One glutamate gives this site its character. It sits on a helix among leucine, isoleucine and arginine, a negative charge beside greasy and positive neighbors. The target is the small ribosomal subunit protein bS6 from Sediminispirochaeta, a protein of the small ribosomal subunit.

Target sequence: MRTYELTTIFKMSDEEFSKGKEFVSAELEKAGATIKSQEDKGIREFAYPIKKEKRGRYLYLETELNPAKVIDLERAFLLSDSVLKFLFVKKES

The binder is a nanobody, a single antibody domain that makes most of its contacts through three loops, CDR1 to CDR3.

Starting nanobody: QVQLVESGGGSVQPGGSLRLSCVVSGYTLSTRYIGWFRQVPGKGLEWVSGINLSLGSTYYADSVKGRFTISQDNAKNTVYLQMNSLKPEDTAMYYCAADPFMTRDADGFDYWGKGTQVTVSS

Predicted complex (target, then binder):
């Protein structure tokens, strides 16, 4: 088990955000993950607002899971219509 | 300012190999994910491969899985695409692209190289 930071980005509407959040939670549960914390960062412009002014609703999570499951989660999120963008980062000390 | 420069393209016979390079300058937290895309004239961009630079995890389109390998050399700020067992249908302009987040949608990448041509023909 290892701790990861996971940023997920969803469509802005409350309905799409709720659907996306439920999808992410379900996939994490399927992988045997523990959600240690989560924070709704609200609606934000994407990290590079220069050429595209794209906005999304950001959910930041700290999650503990088996590293062997991360690739399966990444594939599930890539195929999802509910998750616009995401990134797992190892939480190293 | 993030810049991406591709190189390593060229002409090869079917079954041949090429290694593409994508040199990333201005590397910051905003360049956590590198994707390779390709485009045949008159068609849209096709996602080929990607690498999560934080985890080192790698991803491939089904059409190239088993033949292409993406890797990174952080000391040189370079991402490679090793292309083996090349086929005529791999002929395309190949682009690397950078984004802080993972996606397969070309519209989701803000930083792009100018491309390098790969031609596979007998």
């Amino acid at each position: 088990m290892r701790t990861y930071e996971l940023t997920t980005i969803f469509k802005m509407s409350d309905e799409e955000f709720s659907k996306g959040k439920e999808f992410v939670s379900a996939e994490l549960e399927k992988a045997g993950a523990t959600i240690k914390s989560q924070e709704d960062k609200g609606i934000r412009e994407f990290a590079y607002p220069i050429k595209k002014e794209k906005r999304g609703r950001y959910l930041y999570l700290e999650t503990e899971l088996n590293p062997a499951k991360v690739i399966d989660l990444e594939r599930a999120f890539l195929l999802s219509d509910s998750v616009l963008k995401f990134l797992f980062v190892k939480k190293e000390s | 300012q993030v810049q991406l420069v591709e190189s390593g393209g060229g002409s090869v016979q079917p079954g041949g190999s090429l290694r593409l390079s994508c040199v990333v300058s201005g590397y910051t937290l905003s360049t956590r994910y590198i994707g390779w895309f390709r485009q045949v004239p008159g068609k849209g961009l096709e996602w080929v491969s990607g690498i999560n630079l934080s985890l080192g995890s790698t991803y491939y389109a089904d059409s190239v899985k088993g033949r292409f390998t993406i890797s990174q050399d952080n000391a040189k700020n370079t991402v490679y695409l090793q292309m083996n067992s090349l086929k005529p249908e791999d002929t395309a302009m190949y682009y690397c692209a950078a984004d802080p987040f993972m996606t397969r949608d070309a519209d989701g990448f803000d930083y792009w190289g100018k491309g390098t041509q790969v031609t596979v023909s007998s």

Numbering runs sequentially along each chain as shown, not by an antibody scheme. The glutamate is the target's Glu74. Its helix also offers Ile71, Arg75, Leu78 and Leu79. Beside it, strands present Thr7, Ile9, Tyr58 and the run from Leu84 to Lys90, while Tyr48 sits in a loop. In the starting model, the binder's CDR2 reaches Glu74 and its CDR3 lies across the strands. Every structure here is a computed model and every verdict on binding is read from such models; nothing has been tested in a lab.

Each step tries one or more substitutions on the running best, the strongest predicted design so far.

### Step 1: T103W, D107Q and Y111W

What happens when three CDR3 positions change together, with T103W, D107Q and Y111W? In the starting design, Thr103 packs against the target's Lys85, Asp107 makes a backbone hydrogen bond to Lys52, and Tyr111 only grazes Tyr48. The triple variant underperforms in silico, so the starting design remains the running best. The model can't place the new side chains reliably, and the contacts don't show which substitution is responsible.

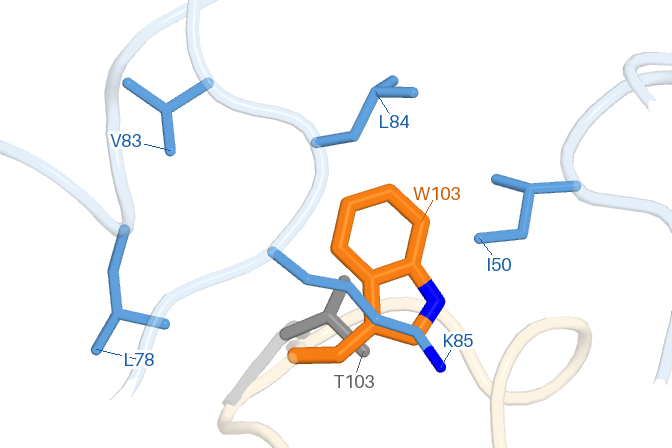
T103W with the target's Ile50, Leu78, Val83, Leu84 and Lys85; the old side chain is gray, the new one orange and the target's residues blue. Dashes in these pictures mark polar contacts in a single prediction; the text goes by what most predictions agree on, which may be fewer bonds.

### Step 2: R32H and R104P

Can two arginines be replaced at once, with R32H in CDR1 and R104P in CDR3? Arg32 packs on the target's Leu87, and Arg104 lies along Leu78 and Leu79. Predicted binding is weaker with the pair, and neither substitution is kept. No dependable placement emerges for either new residue. Proline restricts the backbone, which may disturb the CDR3 loop, but the two changes can't be separated here.

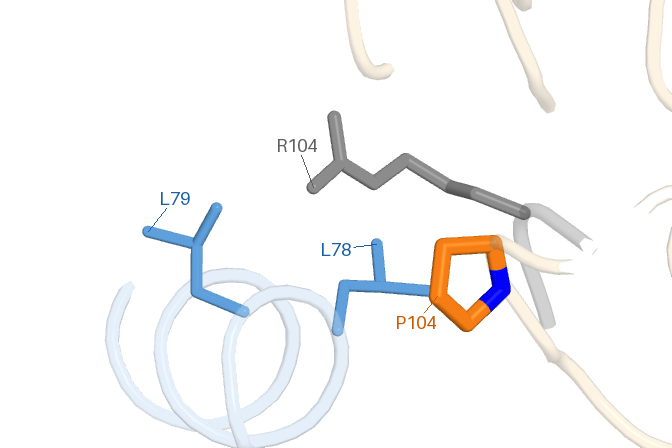
R104P beside the target's Leu78 and Leu79.

### Step 3: F101D

How does the site respond to F101D, a single substitution in the middle of CDR3? Phe101 is surrounded by the target's Thr7, Ile9, Tyr58, Lys85, Phe86 and Leu87. Predicted binding is greatly reduced, and Phe101 stays. The model no longer gives a trustworthy position for residue 101. A likely reason is that a small, charged side chain suits these largely greasy surroundings poorly.

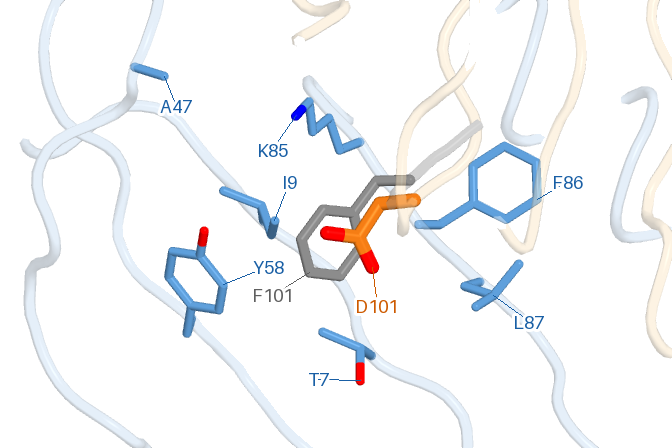
F101D among the target's Thr7, Ile9, Ala47, Tyr58, Lys85, Phe86 and Leu87.

### Step 4: T58M, D110E and Y111F

What do T58M in CDR2 and D110E and Y111F in CDR3 do together? All three old residues sit at the edge of the interface: Thr58 brushes the target's Ile71, while Asp110 and Tyr111 brush Tyr48. The trio outperforms the starting design in silico, and all three substitutions carry forward in a new running best.

Glu110 now packs on Tyr48 and makes a backbone hydrogen bond to it, while Met58 and Phe111 show no lasting contact. Elsewhere, Asn52 loses its hydrogen bond to the backbone of Phe88, Leu55 its packing on Tyr4, and Met102 its packing on Leu87. Glutamate's extra length may help it meet Tyr48, though the gain belongs to the trio.

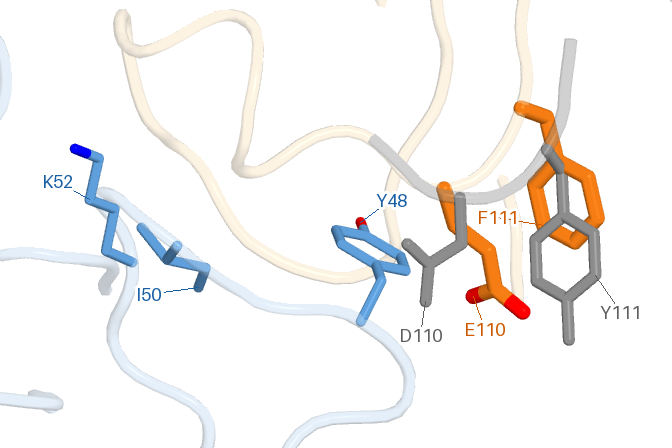
D110E and Y111F near the target's Tyr48, Ile50 and Lys52.

### Step 5: P100Y and T103Y

Does CDR3 have use for two more tyrosines, through P100Y and T103Y? Pro100 lightly touches the target's Leu87. Thr103 packs on Lys85, and its side chain hydrogen-bonds to the backbone of Leu84. Predicted binding is essentially unchanged, so the running best stands.

Tyr100 packs on Leu87, and Tyr103 spreads over Ile50, Lys51, Leu84 and Lys85. Met102 gains Leu78, and Asp107 gains a hydrogen bond to the backbone of Lys51. Against that, Arg104 gives up its hydrogen bond to the backbone of Leu78 and its packing on Leu79. The gains and losses may roughly cancel.

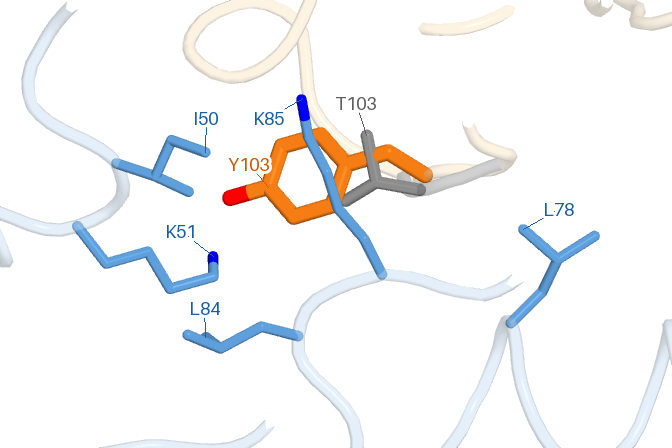
T103Y with the target's Ile50, Lys51, Leu78, Leu84 and Lys85.

### Step 6: S57V

What does S57V change in CDR2? Ser57 packs on the target's Ile71 and hydrogen-bonds to Glu74. On its own, this substitution makes predicted binding weaker, and serine is retained. Val57 still packs on Ile71, but the bond to Glu74 is gone. Valine's side chain has no polar group to offer the glutamate, which probably accounts for the drop.

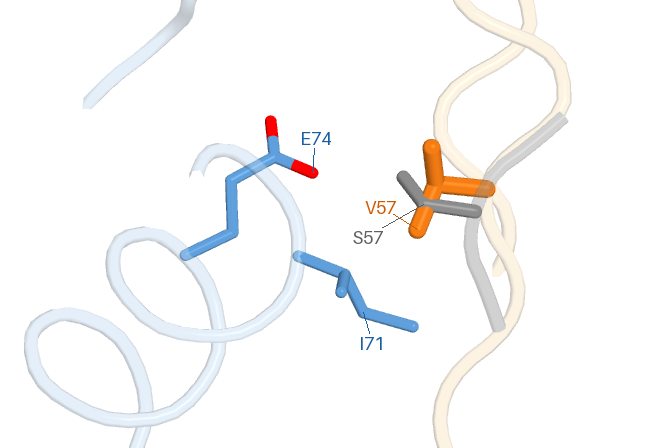
S57V facing the target's Ile71 and Glu74.

### Step 7: D99V and F101Y

How do D99V and F101Y fare as a pair in CDR3? Asp99 forms a salt bridge with the target's Lys85 and a hydrogen bond to Tyr48. Phe101 packs on Thr7, Ile9, Lys85, Phe86 and Leu87. The pair underperforms by a wide margin in silico and is dropped. Neither new side chain settles into a reliable position. Valine carries no charge to pair with Lys85, a plausible part of the problem, but this step doesn't isolate it.

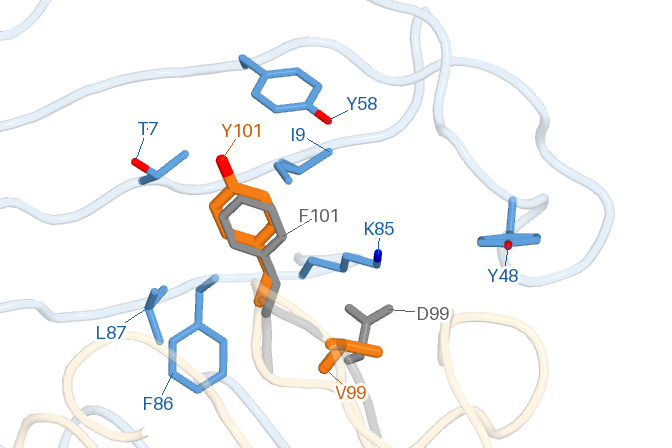
D99V and F101Y with the target's Thr7, Ile9, Tyr48, Tyr58, Lys85, Phe86 and Leu87.

### Step 8: L55I, F101Y and D107N

What if F101Y comes instead with L55I in CDR2 and D107N in CDR3? Leu55 packs on the target's Lys90, Phe101 keeps the contacts just described, and Asp107 skims the loop from Tyr48 to Lys52. Predicted binding is unchanged, and the running best is too.

Ile55 still packs on Lys90. Tyr101 keeps all of phenylalanine's partners and adds Tyr58, while Asn107 hydrogen-bonds to the backbone of Pro49. Asn52 regains the backbone of Phe88 and Met102 packs on Leu78 and Leu87, but Arg104 loses its contacts with Leu78 and Leu79. Tyrosine probably passes here because it keeps the aromatic ring. That casts more suspicion on D99V in the previous step.

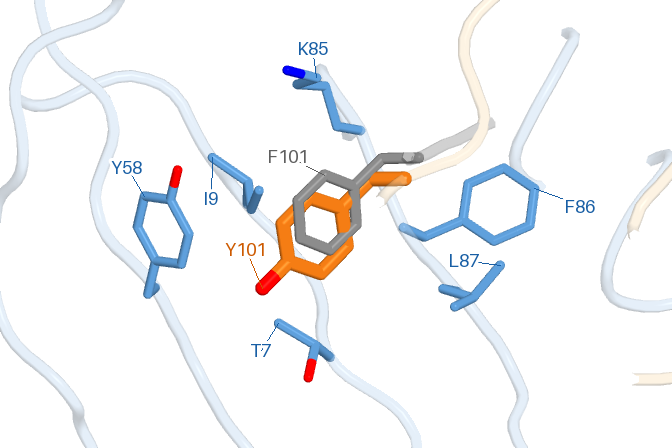
F101Y among the target's Thr7, Ile9, Tyr58, Lys85, Phe86 and Leu87.

### Step 9: Y59W

Is a larger ring at the end of CDR2 any different, as in Y59W? Tyr59 packs on the target's Ile71, Arg75 and Leu78 and hydrogen-bonds to Glu74. Predicted binding is about level with the running best, which keeps its tyrosine. Trp59 packs on Ile71, Glu74, Arg75 and Leu78 but lacks the hydrogen bond, and Arg104 loses one to the backbone of Leu79. The broader aromatic surface may make up for the missing polar contacts.

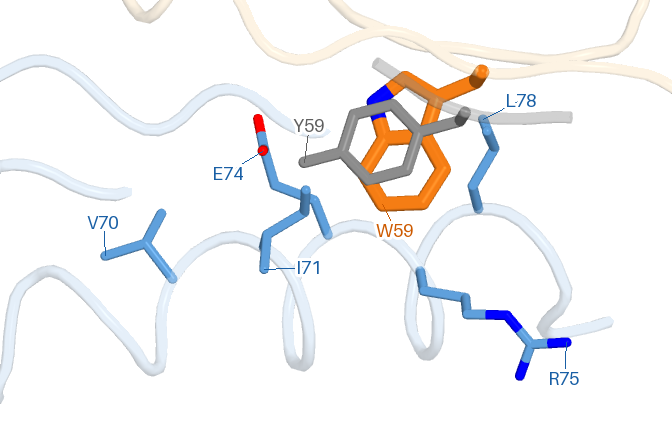
Y59W over the target's Val70, Ile71, Glu74, Arg75 and Leu78.

### Step 10: S57N and D99W

What comes of S57N in CDR2 alongside D99W in CDR3? Ser57 bonds to the target's Glu74 and packs on Ile71, while Asp99 pairs with Lys85 and hydrogen-bonds to Tyr48. The double variant underperforms in silico, and both original residues remain. The model finds no reliable placement for either newcomer. Losing the negative charge opposite Lys85 may matter, though asparagine's share can't be told apart.

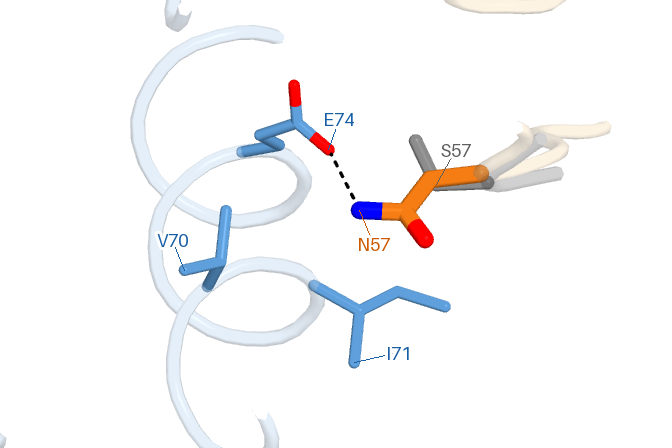
S57N near the target's Val70, Ile71 and Glu74.

### Step 11: F101D and F109V

How does F101D behave when F109V joins it in CDR3? Phe101 packs on the target's Thr7, Ile9, Lys85, Phe86 and Leu87, and Phe109 makes a backbone hydrogen bond to Tyr48. Predicted binding is reduced, leaving the running best as it was. Neither replacement can be positioned with confidence. A charge among greasy neighbors again offers a likely explanation, but the effect of F109V remains unknown.

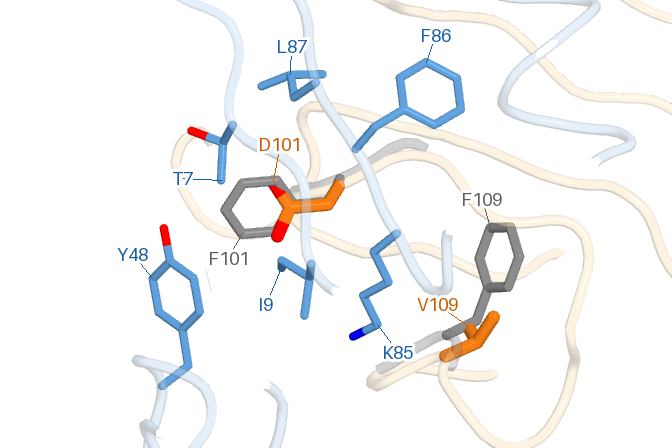
F101D and F109V with the target's Thr7, Ile9, Tyr48, Lys85, Phe86 and Leu87.

### Step 12: S57I, Y59F and T103S

Can the binder take S57I and Y59F in CDR2 together with T103S in CDR3? Ser57 and Tyr59 both hydrogen-bond to the target's Glu74, and Thr103 bonds to the backbone of Leu84 while packing on Lys85. Predicted binding is weaker, and the trio is set aside.

Ile57 packs only on Ile71, Phe59 packs on Glu74 and Leu78, and Ser103 merely grazes Leu78 and Leu84. Both hydrogen bonds to Glu74 have vanished, as expected when two hydroxyl groups are removed. That may explain much of the decline, though the three changes arrive together.

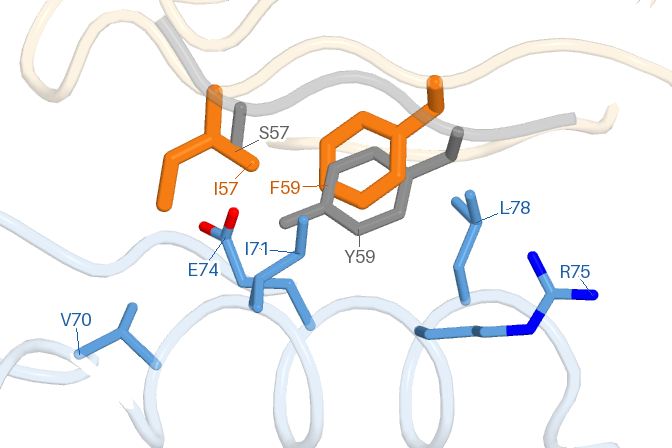
S57I and Y59F with the target's Val70, Ile71, Glu74, Arg75 and Leu78.

### Step 13: Y59W and E110Y

What does E110Y in CDR3 do when paired with the Y59W already seen alone? Tyr59 contacts the target's Ile71, Glu74, Arg75 and Leu78. Glu110 packs on Tyr48 and makes a backbone hydrogen bond to it. The pair underperforms in silico, and neither change is adopted.

Trp59 makes the same contacts as before, and Arg104 again loses its bond to the backbone of Leu79. Tyr110 packs on Tyr48 without the backbone hydrogen bond. Since Y59W alone left the prediction level, suspicion falls on E110Y or on the combination.

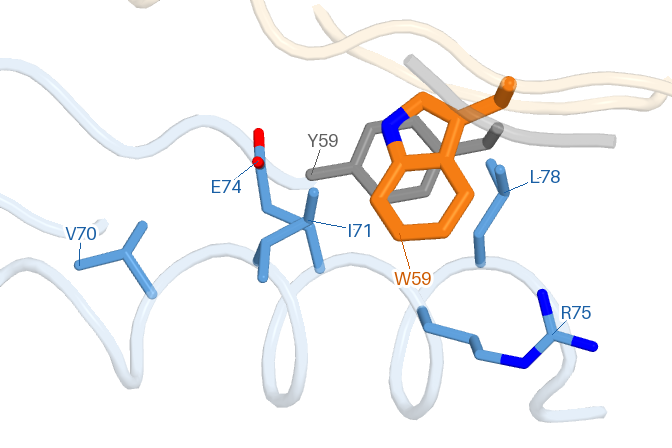
Y59W over the target's Val70, Ile71, Glu74, Arg75 and Leu78.

### Step 14: S57T

Does one extra methyl group matter at position 57, in S57T? Ser57 packs on the target's Ile71 and hydrogen-bonds to Glu74. Predicted binding is unchanged, and the running best keeps serine. Thr57 reproduces both contacts. Threonine retains the hydroxyl that valine lacks, which likely explains why it is tolerated.

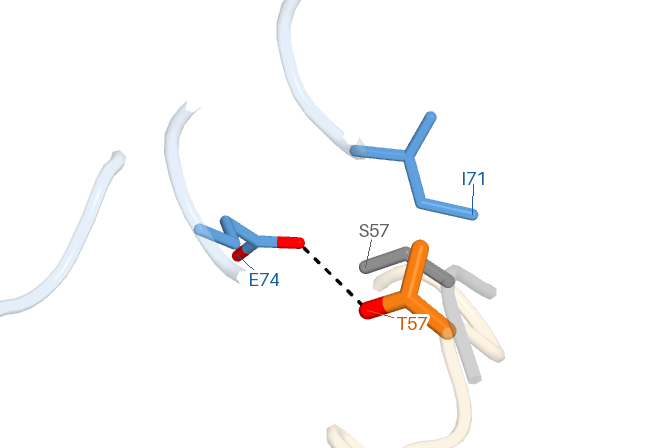
S57T with the target's Ile71 and Glu74.

### Step 15: F101I

Is a greasy side chain enough at position 101, without a ring, as in F101I? Phe101 packs on the target's Thr7, Ile9, Lys85, Phe86 and Leu87. This lone substitution leaves predicted binding far weaker, so phenylalanine stays. The model offers no dependable position for Ile101. Isoleucine is hydrophobic but smaller and not aromatic, so it probably can't fill the role of the ring.

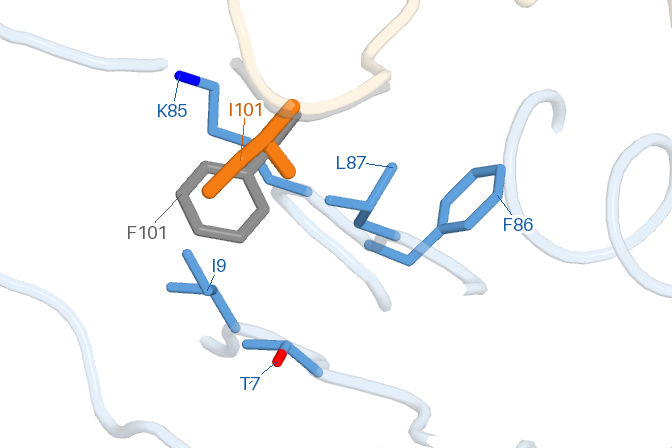
F101I among the target's Thr7, Ile9, Lys85, Phe86 and Leu87.

### Step 16: P100L, T103V and R104L

What if this stretch of CDR3 turns greasier, with P100L, T103V and R104L? Pro100 grazes the target's Leu87. Thr103 packs on Lys85 and bonds to the backbone of Leu84. Arg104 packs on Leu78 and Leu79, hydrogen-bonds to their backbone and forms a salt bridge with Asp81. Predicted binding holds level, and the running best doesn't move.

Leu100 still grazes Leu87, Val103 keeps only Lys85, and Leu104 just brushes Leu78, while Met102 gains packing on Leu78. So many lost contacts would suggest a decline, and the models don't explain why none appears.

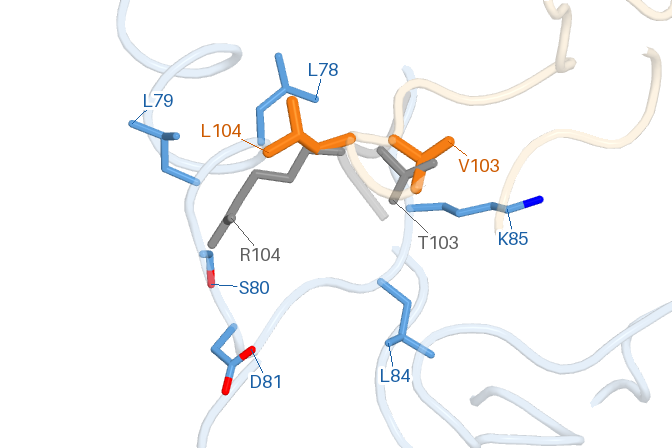
T103V and R104L with the target's Leu78, Leu79, Ser80, Asp81, Leu84 and Lys85.

### Step 17: D99L

What does D99L do by itself? Asp99 forms a salt bridge with the target's Lys85 and a hydrogen bond to Tyr48. Predicted binding is reduced sharply, and aspartate remains in the running best. Leu99 has no trustworthy placement. Leucine is uncharged and can't form a salt bridge with Lys85, the most likely reason for the fall.

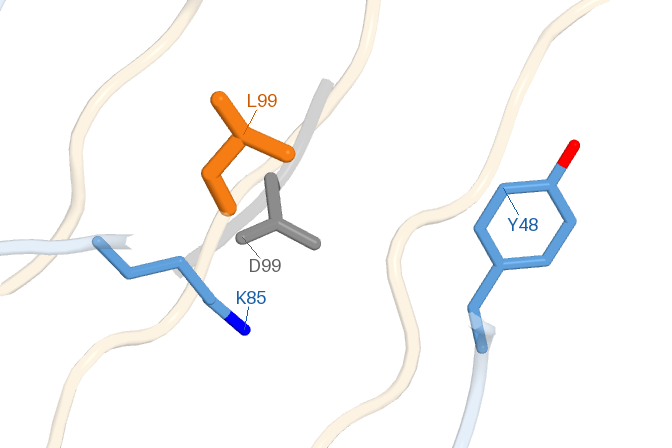
D99L facing the target's Tyr48 and Lys85.

### Step 18: Y33F and F109L

Do Y33F in CDR1 and F109L in CDR3 alter the picture? Tyr33 barely meets the target's Leu78, and Phe109 makes a backbone hydrogen bond to Tyr48. Together they outperform the running best in silico, and both carry forward. Yet Phe33 has no lasting contact with the target, and Leu109 only skims Tyr48. The contacts don't account for the improvement, nor do they say which substitution brings it.

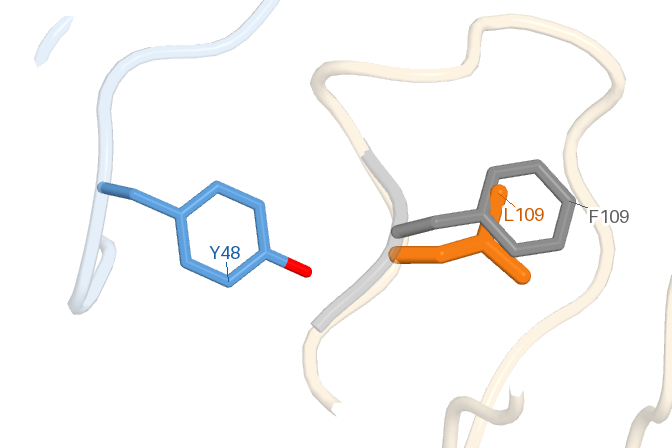
F109L near the target's Tyr48.

### Step 19: Y59H

How does histidine do where tyrosine has been, in Y59H? Tyr59 packs on the target's Ile71, Glu74, Arg75 and Leu78 and hydrogen-bonds to Glu74. Predicted binding is much stronger, and His59 enters the running best.

His59 keeps every one of those contacts. The differences lie nearby: Leu55 packs on Tyr4, Tyr60 makes a backbone hydrogen bond to Arg75, and Asp62 forms a salt bridge with Arg75. Histidine's smaller side chain may let its neighbors settle closer, and the added pairing of opposite charges probably helps.

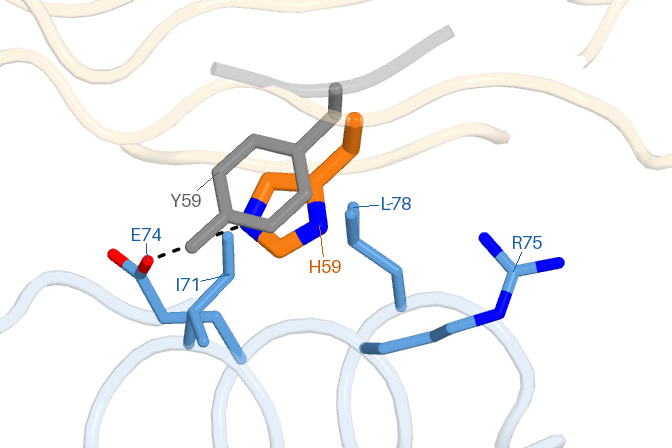
Y59H with the target's Ile71, Glu74, Arg75 and Leu78.

### What this target wants from a binder

The design from step 19 is the overall best, and its predicted binding is far stronger than the starting design's. It carries Y33F, T58M, Y59H, F109L, D110E and Y111F.

Final nanobody: QVQLVESGGGSVQPGGSLRLSCVVSGYTLSTRFIGWFRQVPGKGLEWVSGINLSLGSMHYADSVKGRFTISQDNAKNTVYLQMNSLKPEDTAMYYCAADPFMTRDADGLEFWGKGTQVTVSS

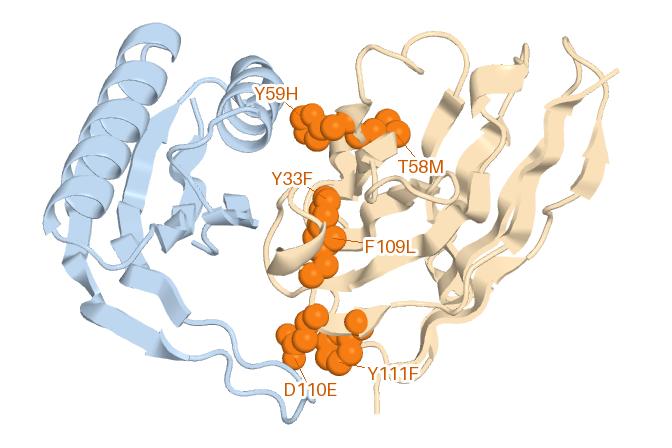
The whole final complex, with the target in pale blue, the binder in pale orange and the side chains that differ from the start as orange spheres.

The predictions favor an aromatic ring at position 101, set among the target's Ile9, Phe86 and Leu87. Phenylalanine serves well and tyrosine is tolerated in one combination, while aspartate and isoleucine each do great harm alone. Position 99 favors aspartate, opposite Lys85. Leucine fails badly there by itself, and valine and tryptophan appear only in weaker combinations.

Glu74 favors polar partners. At position 57, a small side chain with a hydroxyl suits it: serine and threonine are level, while valine is worse. Position 59 favors a ring that can cover the helix. Histidine is the strongest choice, and tryptophan matches tyrosine. Nearby, an acid such as Asp62 can pair with Arg75.

Other positions give softer lessons. Glutamate at 110 belongs to a successful trio, and tyrosine there to a weaker pair. Positions 103 and 104 tolerate some greasy replacements in combination, though proline at 104 appears only in a weaker pair. Above all, the predictions advise against placing a charge at 101, removing the one at 99, or leaving Glu74 without its polar partner at 57.